# A nanobody interface on a RelE/ParE-family toxin from *Pedobacter*

## The target site and the starting binder

A tryptophan on a strand, beside helices lined with acidic, basic and nonpolar side chains, is the most distinctive feature of this site. The target is a RelE/ParE-family toxin of a type II toxin-antitoxin system from *Pedobacter*; the binder is a nanobody. Every structure and binding outcome described here is computed by a prediction model, not measured.

Target sequence: MPLTIVWTETAKETYIYVLDYLDEFWGKKHVNNFIKKTDKVFKLVASNPQMFHNIYENDSVRKGLLHKNCAFLYRISEENIELLAFWDTRQEPFL

Starting binder sequence: QVQLVESGGGLAKPGGSLRLSCVATGTIDDKAKMGWYRQAPGKDRELVAEIYRTGRTKYADSVKGRFTISRDDAKNAVYLQMSDLKSEDTAVYYCNIELINFQSVGSRAEEYWGQGTRVTVSS

A model of the two together, with the target as the first chain:
């Protein structure tokens, strides 16, 4: 039974920053393709929450990859996958 | 439902100035990109300027140094200050706002357009 995706305010803001970067340097087509691919990853994580390894021992927070240069953090709970942040791995983290 | 209302267009002489305003109504909390496009008679719609949530801007080469885009997220507004106007700036100007709709199964980009405001530059 897939868990429910929940967006934190920080996740929304950082996701928009990633989309803006893609739009500015690569154009709208790349933004649309990125959204489609990330939605597929979210569905996989919702059905298989432990597909990515946890960051710290015994921590419910995990780091996933949407693209070789785009990472995200999420927290697993009994009912939810809580999206925490997104960033370009070649850029400075802002968490 | 989001509606965009442009204003500030009109008649100007070459070298003159105009300031366009676009205000959105409704709930628009997750704004990504805002911009201005224009369409001259018999031509395709073209980008004039856009401004990202970060404040970064992008301009068409034909308007660089003459036009300045800005946004006020508290007022749900985007502006275009047009200076040193030329006859080739004559067009209908449209504002554009992109929203990100966050859902439990993903996200979706939604794009909204105004009805346009006419700018005419003639001697």
């Amino acid at each position: 039974m897939p868990l429910t995706i929940v967006w934190t305010e920080t996740a929304k803001e950082t996701y928009i920053y990633v989309l803006d970067y893609l739009d500015e340097f690569w154009g709208k087509k790349h933004v649309n393709n990125f959204i489609k691919k990330t939605d597929k990853v979210f569905k996989l994580v919702a059905s298989n929450p432990q597909m990515f390894h946890n960051i710290y021992e015994n921590d419910s927070v995990r780091k996933g990859l949407l693209h070789k240069n785009c990472a995200f953090l999420y927290r697993i709970s009994e009912e939810n996958i809580e999206l925490l942040a997104f960033w370009d791995t070649r850029q400075e983290p802002f968490l | 439902q989001v509606q965009l209302v442009e204003s500030g267009g009109g008649l100007a002489k070459p070298g003159g100035s105009l300031r366009l305003s676009c205000v959105a109504t409704g709930t628009i909390d997750d704004k990504a990109k805002m911009g201005w496009y224009r369409q001259a008679p018999g031509k395709d719609r073209e980008l004039v300027a856009e401004i990202y949530r970060t404040g970064r801007t992008k301009y068409a080469d034909s308007v660089k140094g003459r036009f300045t885009i800005s946004r006020d997220d508290a007022k749900n507004a985007v502006y275009l200050q047009m200076s040193d106007l030329k006859s080739e700036d004559t067009a209908v100007y449209y504002c554009n706002i992109e929203l990100i709709n966050f859902q439990s199964v993903g996200s979706r980009a939604e794009e909204y357009w105004g009805q346009g405001t006419r700018v005419t530059v003639s001697s």

Numbering is sequential along each chain. The tryptophan is target W7. In the starting model, binder F102 (CDR3) rests against W7, K12, Y15 and I16, while I100 (CDR3) covers I16 and L19. Binder K33 (CDR1) forms a salt bridge with target D23, and R56 (CDR2) forms one with E24. Binder E98 (CDR3) lies close to target D20 and D23, which carry the same negative charge. Each mutant below is compared with the baseline, meaning the best design so far.

## CDR2 beside the acidic helix

The first mutant is Y52G, in CDR2. The effect of Y52G on predicted binding, judged against the baseline, is neutral. The tyrosine contacts target D20, D23 and E24, whereas glycine keeps only marginal contact with D20. Binder E98 also moves out of range of D20, easing one like-charge approach. The tyrosine's contacts here include no hydrogen bond, so they may contribute little. The baseline is unchanged.

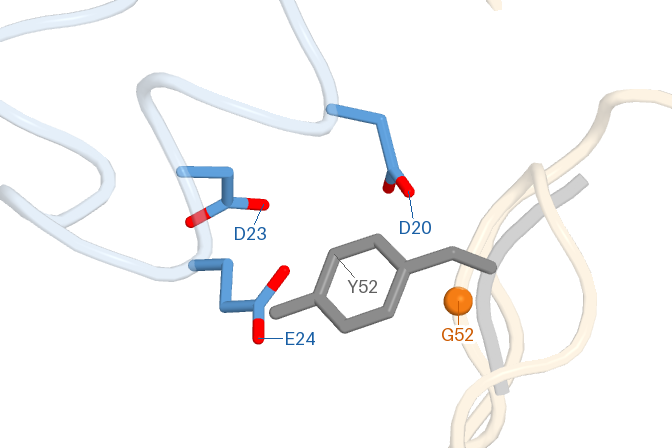
Close-up of Y52G with target D20, D23 and E24; the old side chain is gray, the new one orange and the target's residues blue. The close-ups each come from a single predicted structure, whose polar contacts are dashed; the description keeps to bonds found in a majority of the models.

## The CDR3 tip around W7

The next substitution is F102E, in CDR3. This mutant is classed as strongly affinity-reducing in the prediction. Phenylalanine contacts target W7, K12, Y15 and I16; the model cannot place the glutamate reliably. A charged, non-aromatic side chain probably suits this largely nonpolar and aromatic surface poorly, even with K12 nearby. F102 stays.

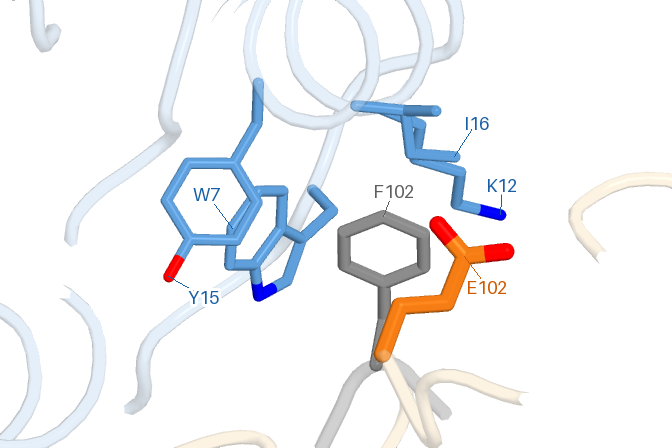
Close-up of F102E with target W7, K12, Y15 and I16.

Two residues earlier in CDR3, the substitution is I100W. Against the baseline, I100W is predicted to leave the binder a poorer binder. The tryptophan keeps the isoleucine's contacts with target I16 and L19 and adds I35. Elsewhere, however, binder R53 loses its backbone hydrogen bond to D20, Y52 loses contact with E24, and E50 comes close to like-charged D23. The larger side chain may fit only at the expense of CDR2 contacts. I100 is retained.

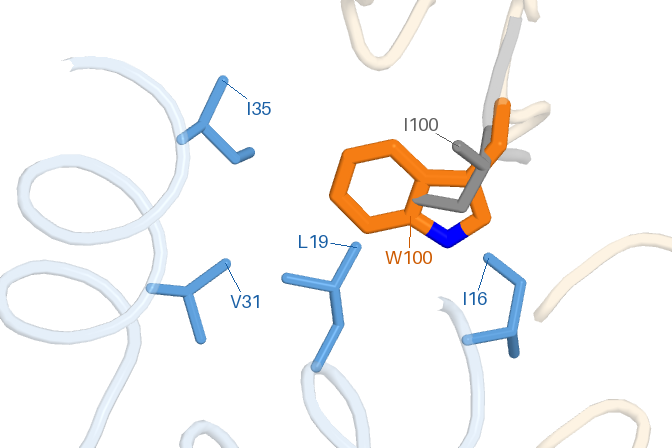
Close-up of I100W with target I16, L19, V31 and I35.

Position 102 is changed again, this time as F102P. The effect of F102P on predicted binding, judged against the baseline, is a large reduction. The phenylalanine's contacts with W7, K12, Y15 and I16 have no dependable counterpart, because the model does not settle on a position for the proline. Proline is nonpolar but has no aromatic ring, which may be what this surface lacks. The baseline remains the starting design.

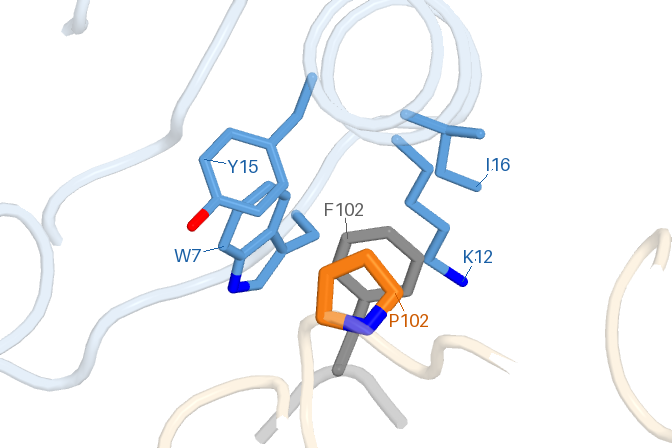
Close-up of F102P with target W7, K12, Y15 and I16.

A triple mutant, R53N/F102V/S104T, changes CDR2 and CDR3 together. It is classed as strongly affinity-reducing in the prediction. In the baseline, R53 contacts target I16 and Y17 and makes a backbone hydrogen bond to D20, F102 covers its four residues, and S104 lies at the edge of T4 and I5. None of the three replacements is placed with confidence, so the contacts cannot divide the loss among them. None is carried forward.

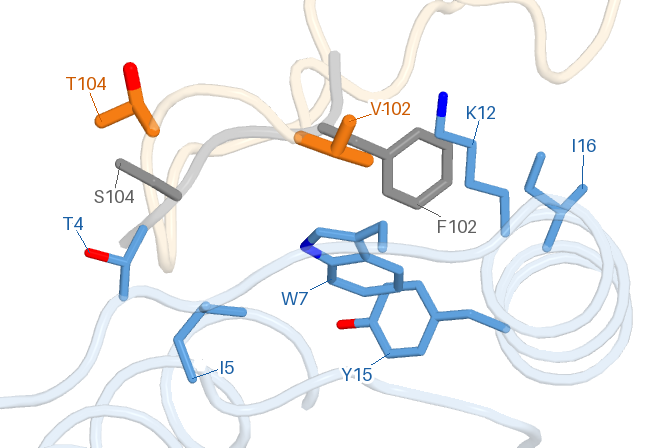
Close-up of F102V and S104T with target T4, I5, W7, K12, Y15 and I16.

The single mutant F102V separates one part of that group. Against the baseline, F102V is predicted to leave the binder a poorer binder, though by less than the triple mutant. Valine is nonpolar but smaller than phenylalanine and not aromatic, and its position near W7, K12, Y15 and I16 is again uncertain. Nonpolar character alone therefore appears insufficient at 102. The extra loss in the triple mutant cannot be assigned to R53N or S104T individually. F102 is kept.

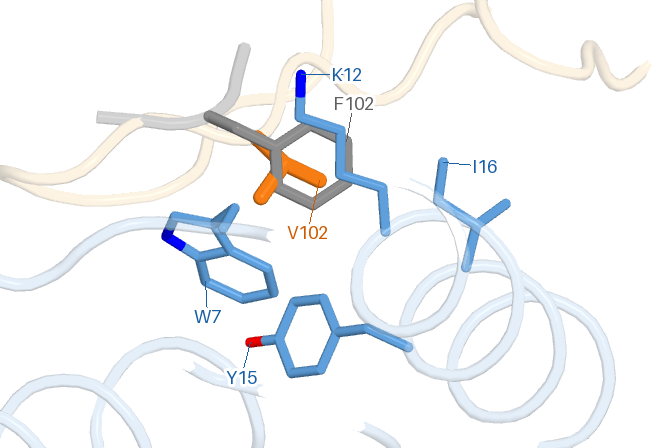
Close-up of F102V with target W7, K12, Y15 and I16.

## CDR1 and the far end of CDR3

In CDR1, the substitution is A32I. The effect of A32I on predicted binding, judged against the baseline, is an improvement. Alanine lies at the edge of target I16 and D20; isoleucine makes similarly light contact and also reaches L19. Elsewhere, I100 gains Y15 and I35, and E98 moves from D20 toward K28, although G106 loses its backbone hydrogen bond to W7. Added nonpolar bulk beside I16 and L19 is a plausible reason. I32 enters the baseline.

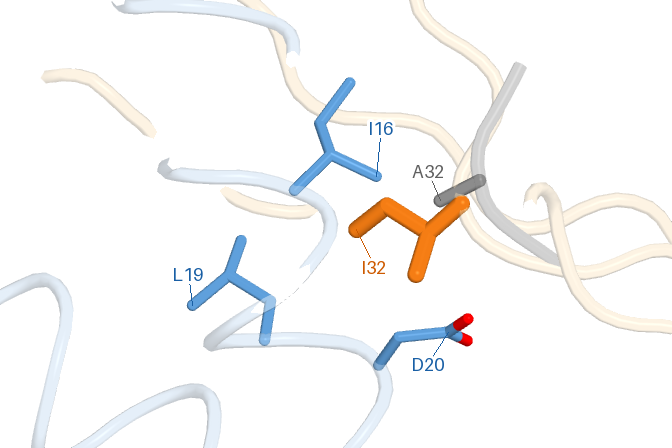
Close-up of A32I with target I16, L19 and D20.

On that background, A109L enlarges a side chain late in CDR3. This mutant is classed as affinity-enhancing in the prediction. Alanine only skirts target N32 and I35, while leucine contacts I35 firmly, a reasonable match of nonpolar partners. D30 also gains a salt bridge with K12 and Y52 a hydrogen bond to D23, while E98 loses its contact with K28. L109 joins I32 in the baseline.

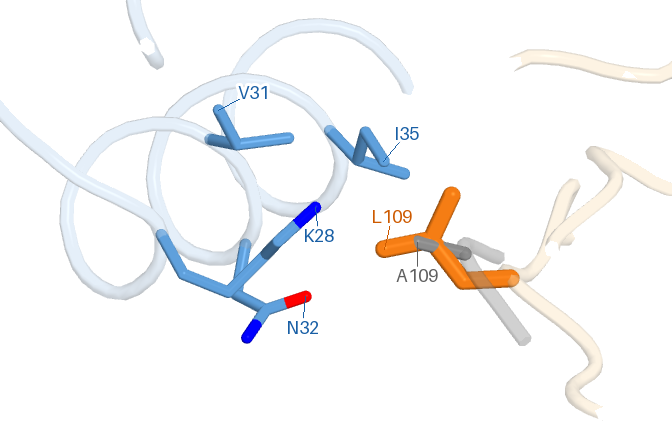
Close-up of A109L with target K28, V31, N32 and I35.

The mutant K31Y/Y52N/Q103W spans all three loops. Against the baseline, it is predicted to be a poorer binder. Residue 31 stays at the margin of I16 in either form, and residue 103 keeps its backbone hydrogen bond to W7. At 52, tyrosine's contacts with D20 and D23 and its hydrogen bond to D23 give way to one hydrogen bond from asparagine to D20. T54 also loses its contacts with D20 and Y17. The smaller side chain at 52 may contribute, but the substitutions are not separated. All three are dropped.

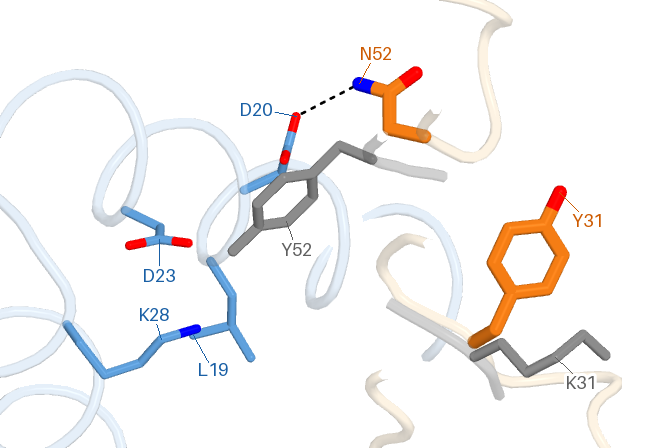
Close-up of Y52N and K31Y with target L19, D20, D23 and K28.

Another triple mutant, R53L/F102I/S104T, follows. Its effect on predicted binding, judged against the baseline, is a large reduction. L53 contacts I16 and gains Y17. I102 keeps W7, K12 and I16 but loses Y15, and T104 still touches I5 without the serine's hydrogen bond to that residue's backbone. T54 also loses D20. So many contacts survive that they do not fully explain the size of the drop, and no single substitution can be blamed. The baseline keeps I32 and L109.

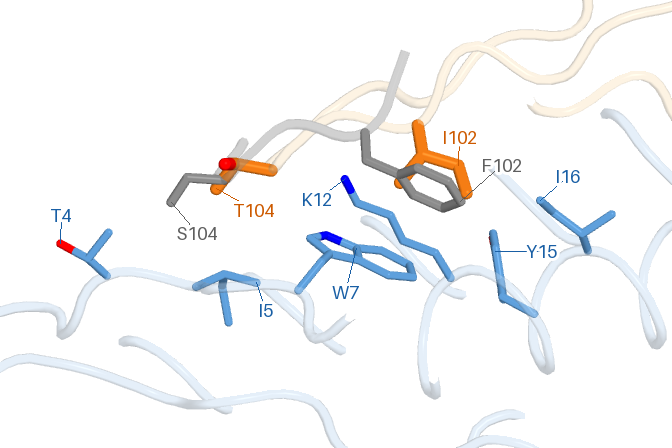
Close-up of F102I and S104T with target T4, I5, W7, K12, Y15 and I16.

## Residue 33 and the surface around I35

The mutant K33Y/S107I/L109A changes CDR1 and CDR3, returning 109 to its original alanine. It is classed as strongly affinity-enhancing in the prediction. K33 pairs with D23 but sits near like-charged K28; Y33 contacts D23, K28 and V31, with hydrogen bonds to D23 and the backbone of K28. S107 makes only slight contact, whereas I107 covers W7, Y15, I35, T38 and D39 and makes a backbone hydrogen bond to D39. A109 still reaches I35. Removing the like charge and adding nonpolar surface may both help, but the shares are unresolved. Y33, I107 and A109 join I32 in the baseline.

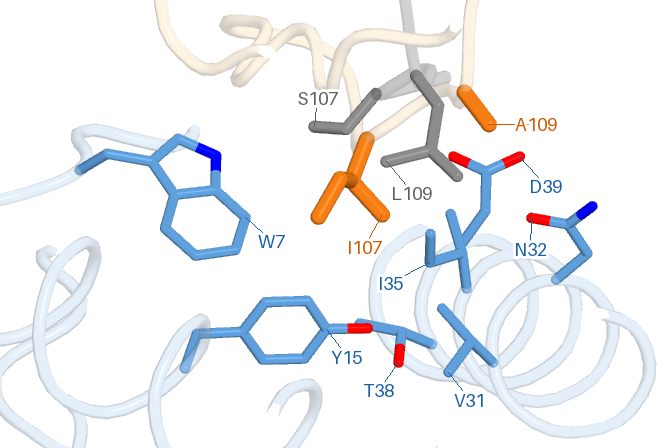
Close-up of S107I and L109A with target W7, Y15, V31, N32, I35, T38 and D39.

## Polar contacts and the CDR3 core

Position 52 is tested again, on this new background, as Y52R. Against the baseline, Y52R is predicted to leave the binder a much poorer binder. Tyrosine now contacts D20 and D23 and hydrogen-bonds to D20 and to the backbones of L19 and D20. Arginine offers a salt bridge with D23 instead, and Y33 loses its contact with V31 and its hydrogen bond to the backbone of K28. One charge pair probably does not replace this hydrogen bonding. Y52 remains.

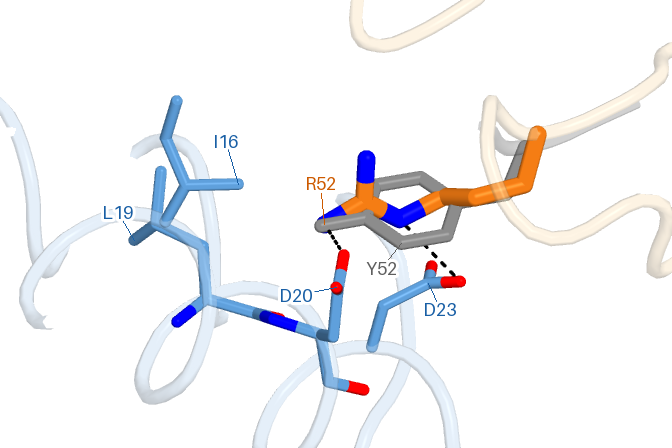
Close-up of Y52R with target I16, L19, D20 and D23.

The substitution Q103S shortens a polar side chain in CDR3. Its effect on predicted binding, judged against the baseline, is neutral. The hydrogen bond to W7 comes from the binder's backbone and survives the change, so the side chain probably matters little. A109 loses its contact with I35 without a visible cost. Q103 stays in the baseline.

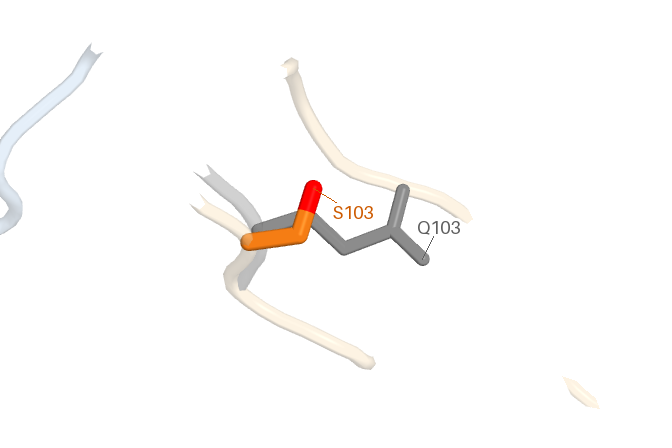
Close-up of Q103S; no target residue is close enough to be drawn.

The mutant I107G strips the side chain from 107. It is classed as affinity-reducing in the prediction. Isoleucine's contacts with W7, Y15, I35, T38 and D39 shrink to a light touch on W7 and I35, and the backbone hydrogen bond to D39 disappears. Q103 also loses its backbone hydrogen bond to W7, and E98 its hydrogen bond to N32. Lost nonpolar contact is a likely cause. I107 stays.

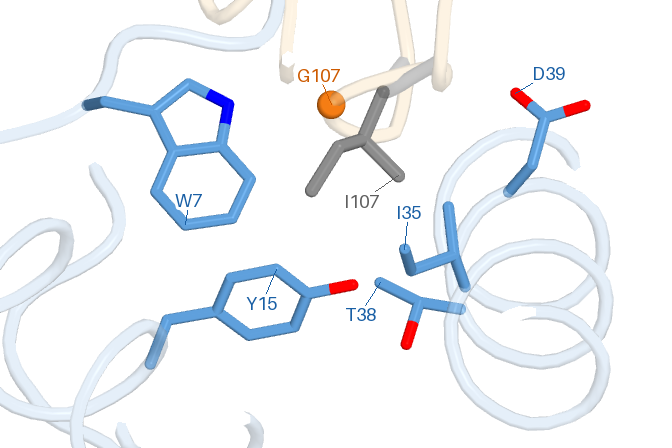
Close-up of I107G with target W7, Y15, I35, T38 and D39.

In CDR2, R56S removes a positive charge. Against the baseline, R56S is predicted to leave the binder essentially unchanged in affinity. Arginine contacts D23 and forms a salt bridge with it; serine only grazes that residue. Binder Y37 gains a hydrogen bond to K28. The charge pair may therefore add little in this setting. R56 is kept.

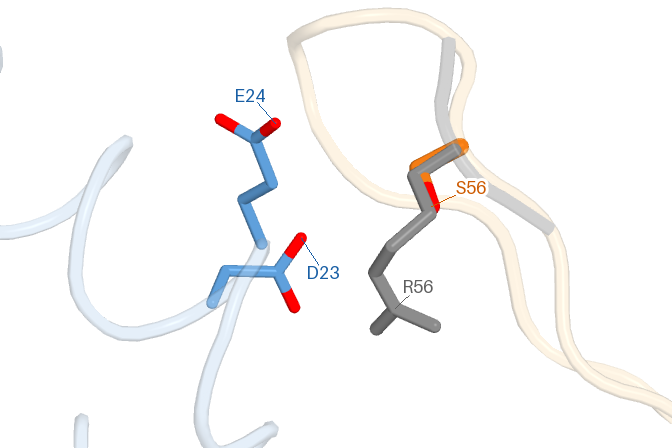
Close-up of R56S with target D23 and E24.

The substitution E98L replaces an acid in CDR3 with a nonpolar side chain. Its effect on predicted binding, judged against the baseline, is a large reduction. Glutamate now forms a salt bridge with K28 and a hydrogen bond to N32; leucine has only slight contact with K28, V31 and N32. Y33 also loses V31 and the backbone of K28. Leucine cannot supply the missing charge or hydrogen bond, a probable source of the loss. E98 remains.

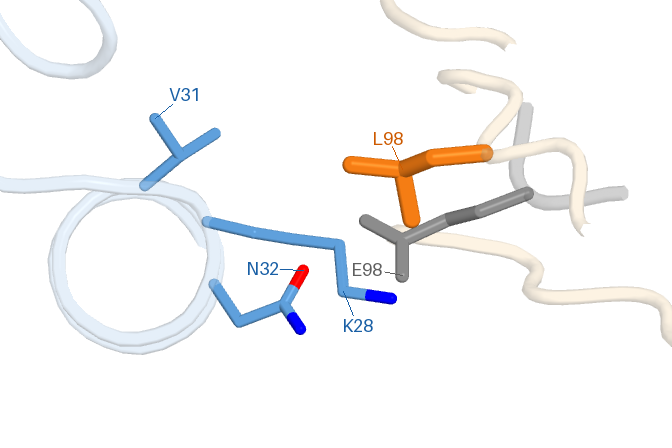
Close-up of E98L with target K28, V31 and N32.

The mutant F102Y returns to the residue facing W7. It is classed as affinity-neutral in the prediction. Tyrosine keeps contact with W7 and K12 but not I16, and Y52 loses its hydrogen bond to the backbone of L19. Retaining an aromatic ring may be enough to offset these changes. F102 stays in the baseline.

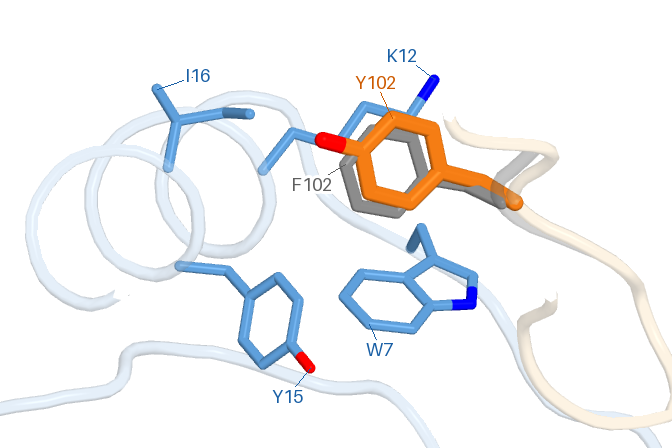
Close-up of F102Y with target W7, K12, Y15 and I16.

## The complete interface

The best design overall is the K33Y/S107I/L109A mutant built on A32I. Relative to the start it carries A32I/K33Y/S107I, with alanine at 109, and its binding is predicted to be far better.

Final binder sequence: QVQLVESGGGLAKPGGSLRLSCVATGTIDDKIYMGWYRQAPGKDRELVAEIYRTGRTKYADSVKGRFTISRDDAKNAVYLQMSDLKSEDTAVYYCNIELINFQSVGIRAEEYWGQGTRVTVSS

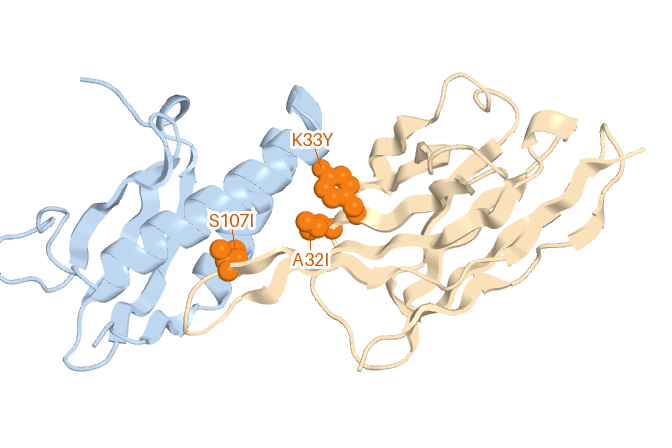
The whole final complex, with the target pale blue, the binder pale orange and the side chains that differ from the start shown as orange spheres.

## What this target wants from a binder

The predictions favor an aromatic side chain at binder 102, against target W7 and K12. Phenylalanine and tyrosine rank alike, while glutamate, proline and valine each rank lower; isoleucine was seen only within a losing group. At 107, they favor a nonpolar side chain with enough bulk to cover W7, Y15 and I35, and glycine is best avoided. Isoleucine is favored over alanine at 32, and over tryptophan at 100, so extra bulk is not welcome everywhere.

Around the charged helix residues, the predictions favor an acid at 98, where it can pair with K28, and tyrosine at 52, where it can hydrogen-bond near D20. The value of Y52 depends on context: glycine costs nothing in the starting design, but arginine costs much in the later one. Tyrosine at 33 looks promising beside D23 and K28, though it was never separated from its companion substitutions.

Some positions appear permissive. Serine is tolerated at 103, where the backbone makes the contact with W7, and at 56, despite the lost salt bridge. Position 109 is unsettled: leucine helps in one background, yet its return to alanine accompanies a larger gain. The roles of 31, 53 and 104 also remain open, since they changed only in groups. Overall, the predictions favor nonpolar and aromatic cover around W7 and I35, with charges and hydrogen bonds matched to the helix residues beside them.